# Design review: a nanobody against a predicted Clostridium ribosomal protein

Target, a predicted ribosomal protein from Clostridium: MKNKFLGFIGLIKRAGKLLEGYNICEEKIKKNKVYFIVMCHDISENTWNKFLNYSNKYKIPIAKLSYSKEELGNAIGTKEIKVVGVADKNMGKKLYDLWQKEEKL

Starting nanobody, numbered sequentially along the chain: EVQLVESGGGLVKPGGSLRLSCAASGFDFDFTAAAWFRQAPGKEREFVSAIRGERKTLYADSVKGRFTISRDNAKNSLYLQMNSLRAEDTAVYYCARSFNLQGLSRPELLAYWGQGTLVTVSS

A model of the two together, with the target as the first chain:
Amino acid sequence: MKNKFLGFIGLIKRAGKLLEGYNICEEKIKKNKVYFIVMCHDISENTWNKFLNYSNKYKIPIAKLSYSKEELGNAIGTKEIKVVGVADKNMGKKLYDLWQKEEKL
Amino acid sequence: EVQLVESGGGLVKPGGSLRLSCAASGFDFDFTAAAWFRQAPGKEREFVSAIRGERKTLYADSVKGRFTISRDNAKNSLYLQMNSLRAEDTAVYYCARSFNLQGLSRPELLAYWGQGTLVTVSS
């Protein structure tokens, strides 16, 4: 029940540091105001490749999650969401640490 | 402005050891994933080892038990300890880094590469 990763995303939102959706993440990554971007497992190849190019250009880590757009959306009180970003360096590091504990290399 | 510089290569006899280093500059490595690849003459680059975070490591079967990857985030450095070296380990060794945190054994997914350091294992 207690998914620390999804729970922490909810905490990031309550702290006002969560970027919710494609457009805001795209805008803020170009301004170097994003520290980690994660995308749902059912993200389209085109969207993934777009953020991969941004990731390489702006040096911002990205990951594709094992959670569906619905699971990710539920963590932040919406029906679904495909892309979220973290606008705080320390919270981005924490979310990365939680993610990597769950993910094989 | 991102730079990766390998060092520590050289000539060593079979059974010997070398430690490769990769110094990075131009970005904060705390969030990156890192890998070593190698390329022998006339062959394609092949995966050697990868690390994400402090503990998530992966090794090619041909080097398991002989090579150890590590990183030092405070020094922005990646290391490869190579023990029990064999003639077939002769290659140019490359460090690579990516902000894409997945797929590290696939060289096409790695964004940043060093120039390489030559390791020659010969009598």

All complexes described here were modeled, and every binding outcome was predicted from them rather than measured.

1. Ala50Gly/Phe99Leu lowered predicted affinity, so the starting design remained the incumbent. Binder Phe99, in CDR3, had rested against target Lys59, Ile60 and Pro61 while pairing its backbone with that of target Ile62. Ala50, in CDR2, had only grazed target Leu105. The candidate could not be placed reliably on the target, leaving its contacts unknown. Loss of the aromatic ring was a plausible cause, but the changes were not separated.

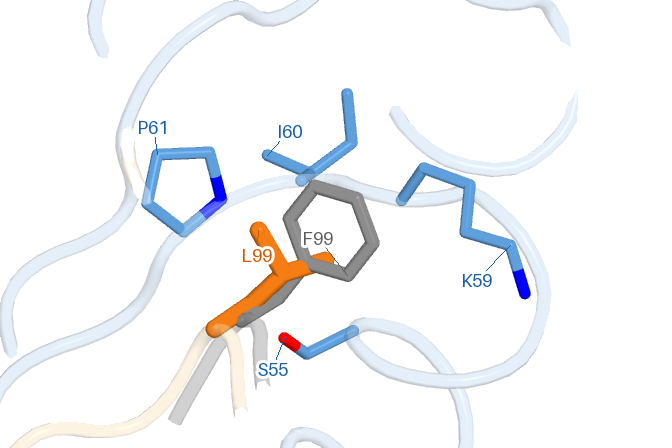
Phe99Leu beside target Ser55, Lys59, Ile60 and Pro61, with the old side chain gray, the new one orange and target residues blue. These views use one predicted model apiece and draw its polar contacts as dashes; a bond that most other predictions lack is treated as absent in the text.

2. Phe27Met/Gly53Asp was predicted to be tolerated, without gain, and was not kept. In CDR1, methionine lay against target Lys59 as phenylalanine had. In CDR2, Gly53 had skimmed target Tyr96 and Gln100, whereas aspartate leaned on Gln100 and hydrogen-bonded to it. Binder Leu101 meanwhile lost contact with target Phe36, which may have offset the new bond.

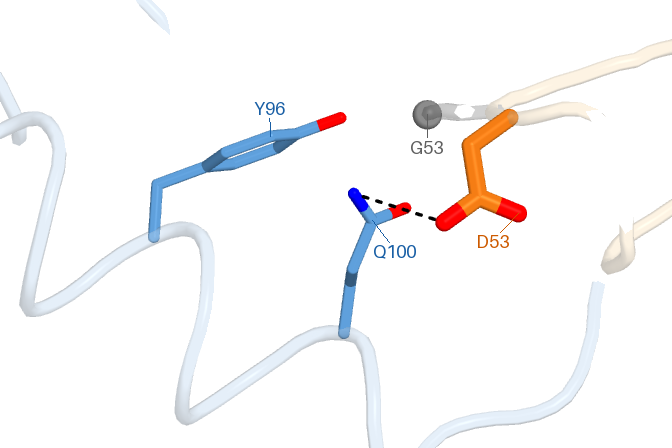
Gly53Asp with target Tyr96 and Gln100.

3. With Lys56Asn, predicted affinity rose, and the candidate became the incumbent. The CDR2 lysine had touched target Gln100 and Leu105 and hydrogen-bonded to the Gln100 backbone. Asparagine instead bonded to the backbone of target Glu103 and Leu105 and nestled against Lys104 and Leu105. Its short amide, able to donate and accept hydrogen bonds, probably suited the exposed main chain of this C-terminal tail better than a long, positive side chain.

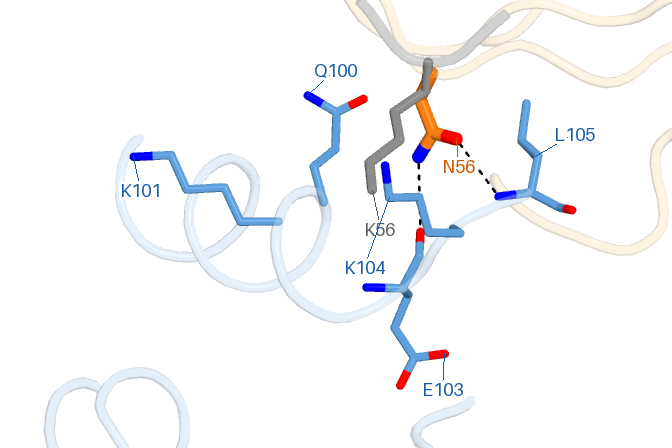
Lys56Asn among target Gln100, Lys101, Glu103, Lys104 and Leu105.

4. Tyr112Phe left predicted affinity essentially unchanged, and the incumbent stood. Tyr112, at the end of CDR3, had hydrogen-bonded to the backbone of target Asn56. Lacking the hydroxyl, phenylalanine merely brushed that residue, so the bond apparently contributed little.

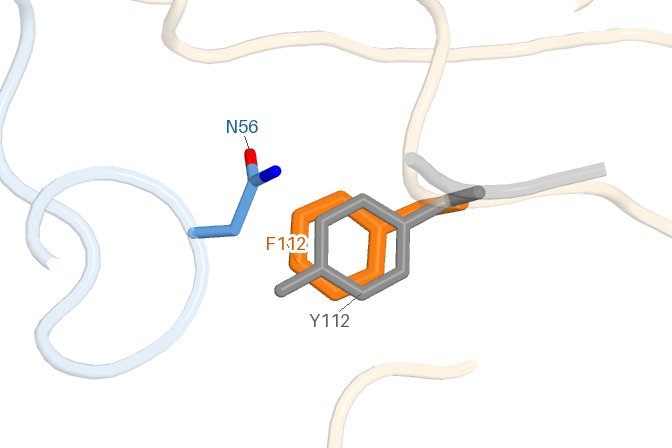
Tyr112Phe next to target Asn56.

5. Phe31Trp was predicted to be neutral and was not carried forward. The CDR1 phenylalanine had sat against target Pro61 and the helix bearing Gly92, Lys93 and Tyr96. Tryptophan preserved those contacts and also reached target Tyr35. The site seemed to have room for a larger ring without rewarding it.

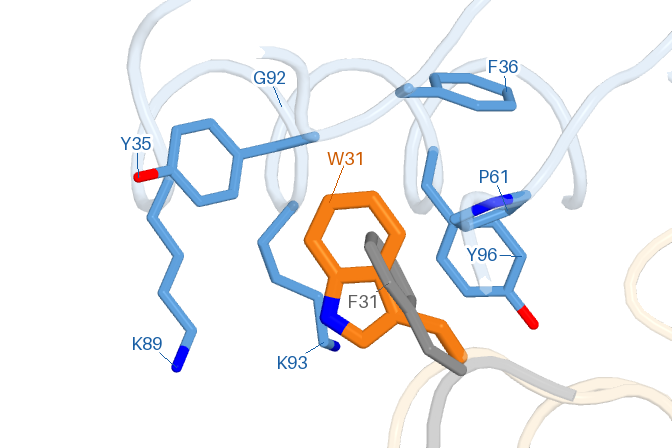
Phe31Trp with target Tyr35, Phe36, Pro61, Lys89, Gly92, Lys93 and Tyr96.

6. Gln102Asn was predicted to be advantageous and was adopted. The shorter CDR3 amide retained the hydrogen bond to the backbone of target Lys64 and the contacts with Ala63 and Lys64, but gave up target Trp99. Its binder neighbor Leu101 gained packing against target Ile62 and Ala63. Removing a methylene may have let the loop settle more snugly along this target strand.

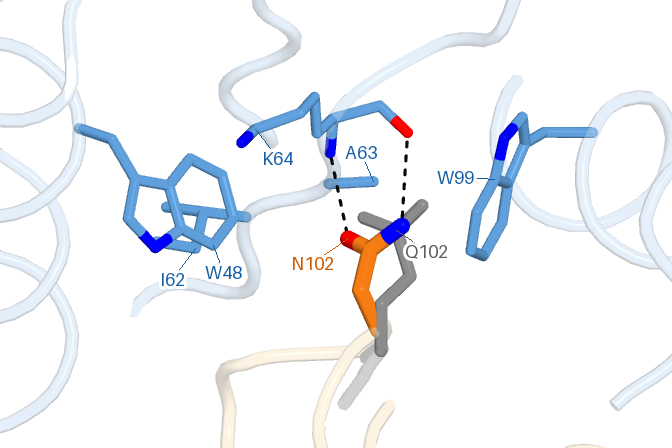
Gln102Asn near target Trp48, Ile62, Ala63, Lys64 and Trp99.

7. Predicted affinity fell with Phe99Trp, which was set aside. Like phenylalanine, the binder's new tryptophan covered target Lys59, Ile60 and Pro61 and kept the backbone pairing with Ile62. However, binder Leu101 lost its recently gained packing against target Ile62 and Ala63, suggesting that the bulkier ring disturbed the seating of CDR3.

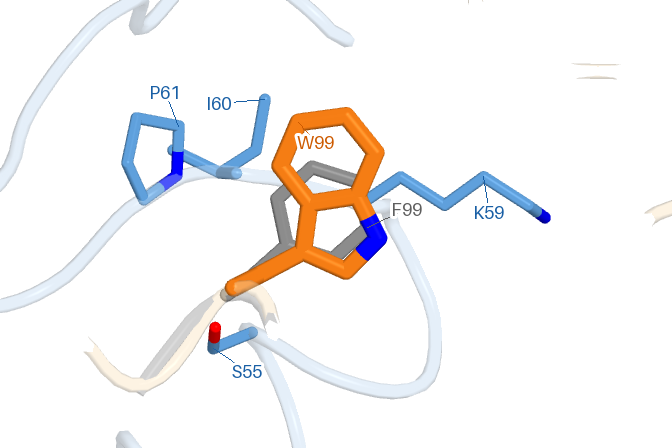
Phe99Trp beside target Ser55, Lys59, Ile60 and Pro61.

8. Thr32Met/Asn100Tyr made no appreciable difference to predicted affinity, and neither change was retained. In CDR1, Thr32 had lightly touched target Tyr96, while methionine found no lasting partner. In CDR3, tyrosine kept the asparagine's contacts with target Trp48 and Leu52, added a hydrogen bond to Trp48 and reached Ile62. Binder Asn102 also met target Trp99, and binder Leu109 met target Trp48. The contacts did not explain why this broader interface brought no gain.

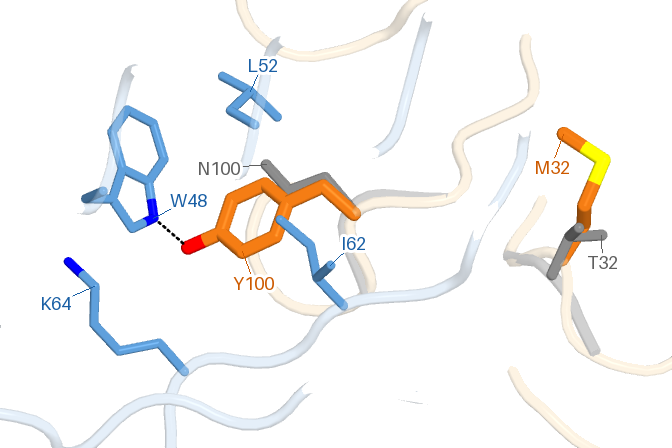
Asn100Tyr and Thr32Met, shown with target Trp48, Leu52, Ile62 and Lys64.

9. Phe27Asn/Phe31Pro was predicted to be severely damaging and was discarded. Binder Phe31 had engaged target Phe36, Pro61, Gly92, Lys93 and Tyr96, whereas binder Phe27 had only grazed target Lys59. Neither replacement held a stable contact. New interactions of binder Thr32 with target Tyr96, and of the binder Gly53 backbone with target Gln100, did not compensate. Losing the ring at 31 was the likelier cause, and proline may also have distorted CDR1, but neither change was tested alone.

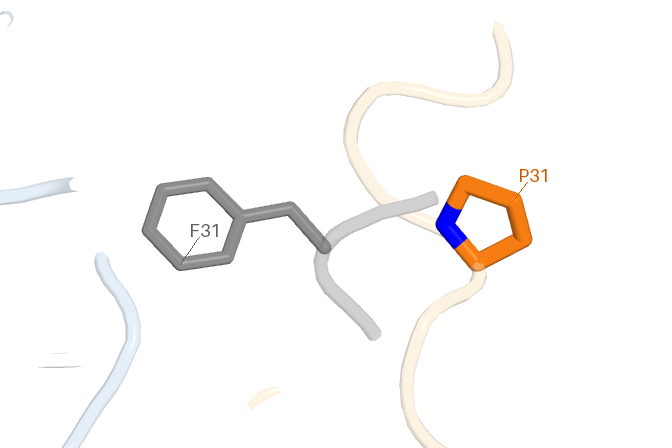
Phe31Pro, with the old binder laid onto the new pose and no target residue near enough to draw.

10. Arg52Tyr/Asn102Ile sent predicted affinity sharply down, leaving the incumbent in place. Arg52, in CDR2, had stretched across target Tyr96, Trp99 and Leu105 and hydrogen-bonded to the Glu103 backbone. Binder Asn102 had bonded to the backbone of target Lys64. No trustworthy arrangement of the new complex emerged. Isoleucine's side chain cannot hydrogen-bond, and tyrosine lacks arginine's flexible reach, so either change could have been responsible.

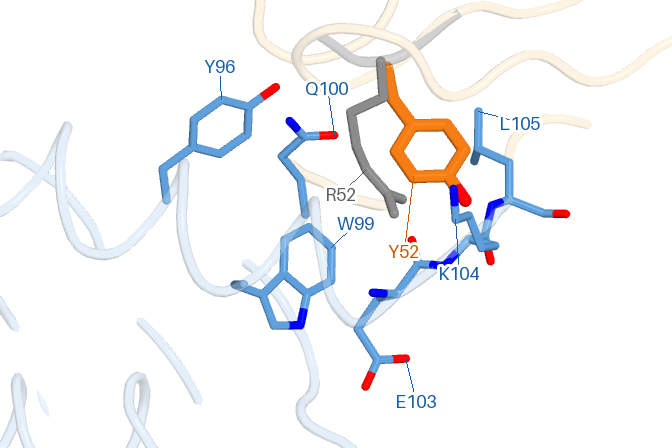
Arg52Tyr laid onto the earlier design's pose, with target Tyr96, Trp99, Gln100, Glu103, Lys104 and Leu105.

11. Phe99Tyr was predicted to be tolerated but did not displace the incumbent. Tyrosine reproduced the packing against target Lys59, Ile60 and Pro61 and the main-chain bond to Ile62. Its hydroxyl appeared neither to help nor to obstruct.

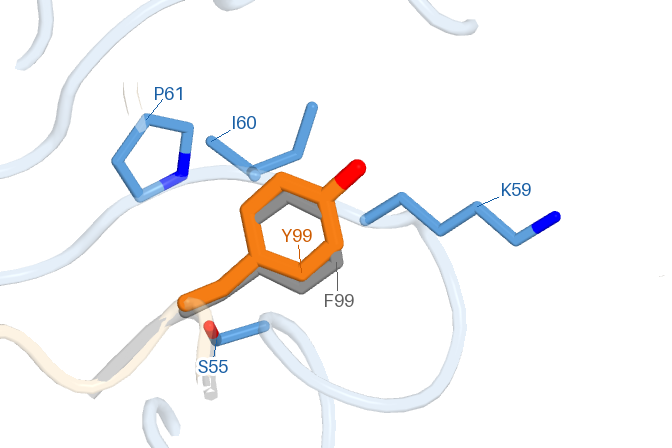
Phe99Tyr with target Ser55, Lys59, Ile60 and Pro61.

12. Leu109Ala/Ala111Asp raised predicted affinity, and both CDR3 changes were carried forward. Binder position 109 had no persistent target contact before or after, and Asp111 touched target Asn56 less than alanine had. Elsewhere, binder Asp28 gained a salt bridge to target Lys93, and binder Asn102 reached target Trp99. Against that, binder Leu101 left target Ala63, and binder Arg97 came near the similarly charged target Lys59. Added negative charge may have suited this lysine-rich surface, but the local contacts did not explain the gain, and neither change could be credited alone.

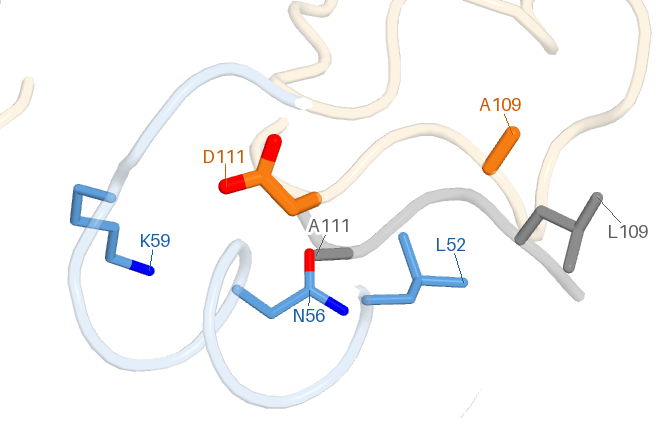
Ala111Asp and Leu109Ala with target Leu52, Asn56 and Lys59.

13. Ile51Tyr was predicted to be damaging and was dropped. The CDR2 isoleucine had made only glancing contact with target Leu105, and tyrosine made none that persisted. The hydrogen bond from the binder Gly53 backbone to target Tyr96 disappeared, as did the contact of binder Asn102 with target Trp99. The larger side chain probably acted indirectly, by shifting the loops.

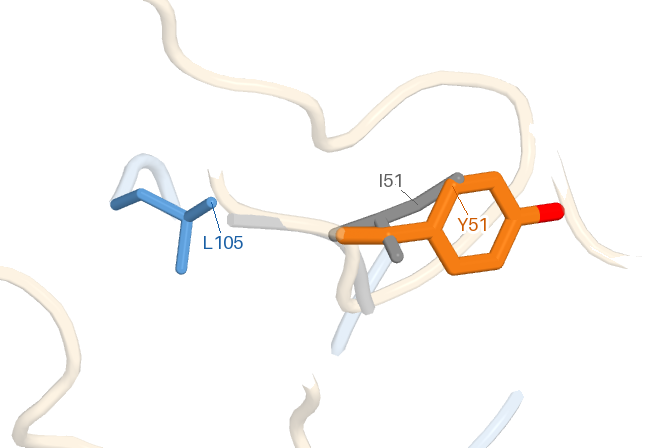
Ile51Tyr near target Leu105.

14. With Phe29Ser/Phe99Tyr, predicted affinity fell, and the incumbent stayed. Binder Tyr99 kept the usual contacts, and neither residue at binder position 29 steadily touched the target. Yet binder Asp28 and Asp30 lost their salt bridges to target Lys93, and binder Phe31 lost target Phe36. New packing by binder Asp30, Leu101 and Asp111 did not make up for this. Since Phe99Tyr alone had been neutral, Phe29 probably supported the shape of CDR1 from within.

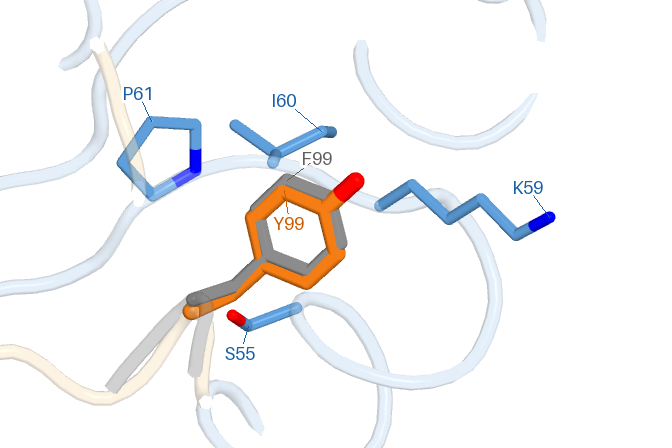
Phe99Tyr alongside target Ser55, Lys59, Ile60 and Pro61.

15. Phe31Leu/Phe99Tyr reduced predicted affinity and was not kept. Binder Tyr99 again matched phenylalanine's contacts. Leu31, however, only skimmed target Pro61 and Lys93, where the ring had also covered Phe36, Gly92 and Tyr96. Binder Asp28 lost its salt bridges to target Lys89 and Lys93, although the close approach of binder Arg97 to target Lys59 also ended. The pattern suggested that position 31 needed a broad aromatic face, beyond mere hydrophobicity.

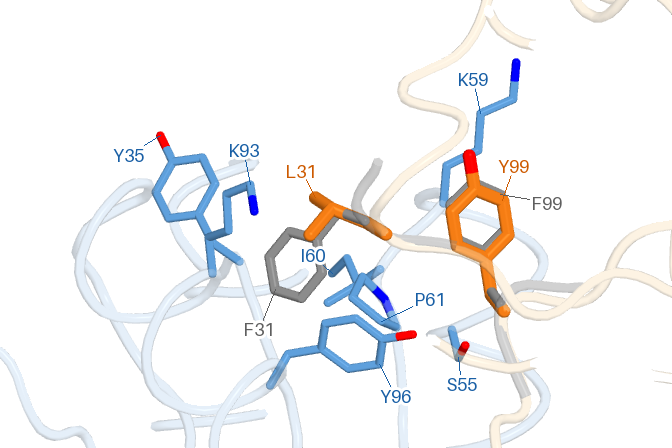
Phe99Tyr and Phe31Leu with target Tyr35, Ser55, Lys59, Ile60, Pro61, Lys93 and Tyr96.

16. Ala33Gly/Phe99Tyr was predicted to be advantageous and became the incumbent. Position 33, in CDR1, had no stable target contact as either residue, and binder Tyr99 preserved the interactions with target Lys59 through Ile62, so the contacts offered no explanation. Phe99Tyr had been neutral on an earlier incumbent, which hinted that glycine, alone or together with tyrosine, allowed a better loop fit.

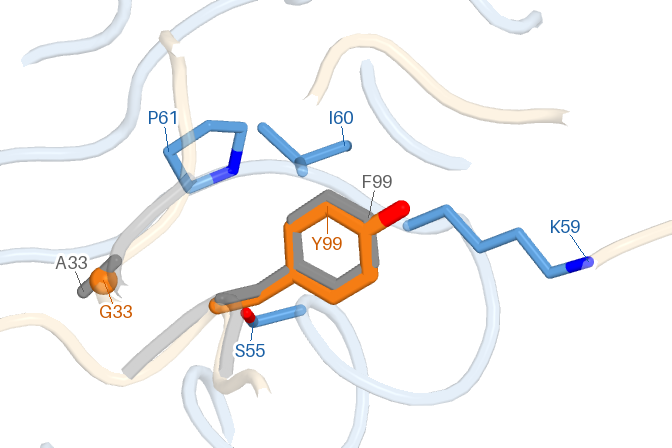
Phe99Tyr and Ala33Gly with target Ser55, Lys59, Ile60 and Pro61.

Candidate 16 was the best overall, with predicted affinity far above that of the start. It carried Ala33Gly/Lys56Asn/Phe99Tyr/Gln102Asn/Leu109Ala/Ala111Asp.

Final nanobody: EVQLVESGGGLVKPGGSLRLSCAASGFDFDFTGAAWFRQAPGKEREFVSAIRGERNTLYADSVKGRFTISRDNAKNSLYLQMNSLRAEDTAVYYCARSYNLNGLSRPEALDYWGQGTLVTVSS

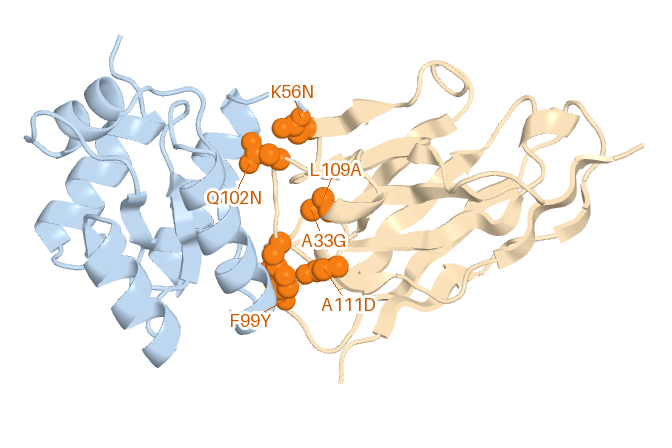
The whole final complex, with the target pale blue, the binder pale orange and side chains that differ from the start as orange spheres.

The predictions favored a binder that engaged this target with all three loops. In CDR3, positions 99 and 101 paired their backbones with target Ile62. Position 99 suited phenylalanine or tyrosine over target Lys59 to Pro61, while binder Leu101, never varied, lay among target Phe36, Ile62, Ala63, Tyr96 and Trp99. Short amides were preferred where the target offered its backbone: binder Asn102 at target Lys64, and binder Asn56 at the target's tail, which binder Arg52, Leu58 and Leu104 also held. In CDR1, the favored arrangement was an aromatic ring at 31, with Asp28 and Asp30 supplying negative charge toward the target's Lys89 and Lys93 patch.

The predictions disfavored tryptophan at binder position 99 and tyrosine at 51, along with candidates that removed the ring at 29, 31 or 99 or replaced Arg52 and Asn102 together. Extra contacts at 31, 53 and 100 brought no predicted benefit in the candidates tried. Changes at positions with little or no target contact accompanied both gains and losses, probably because they shaped the loops that carried the interface.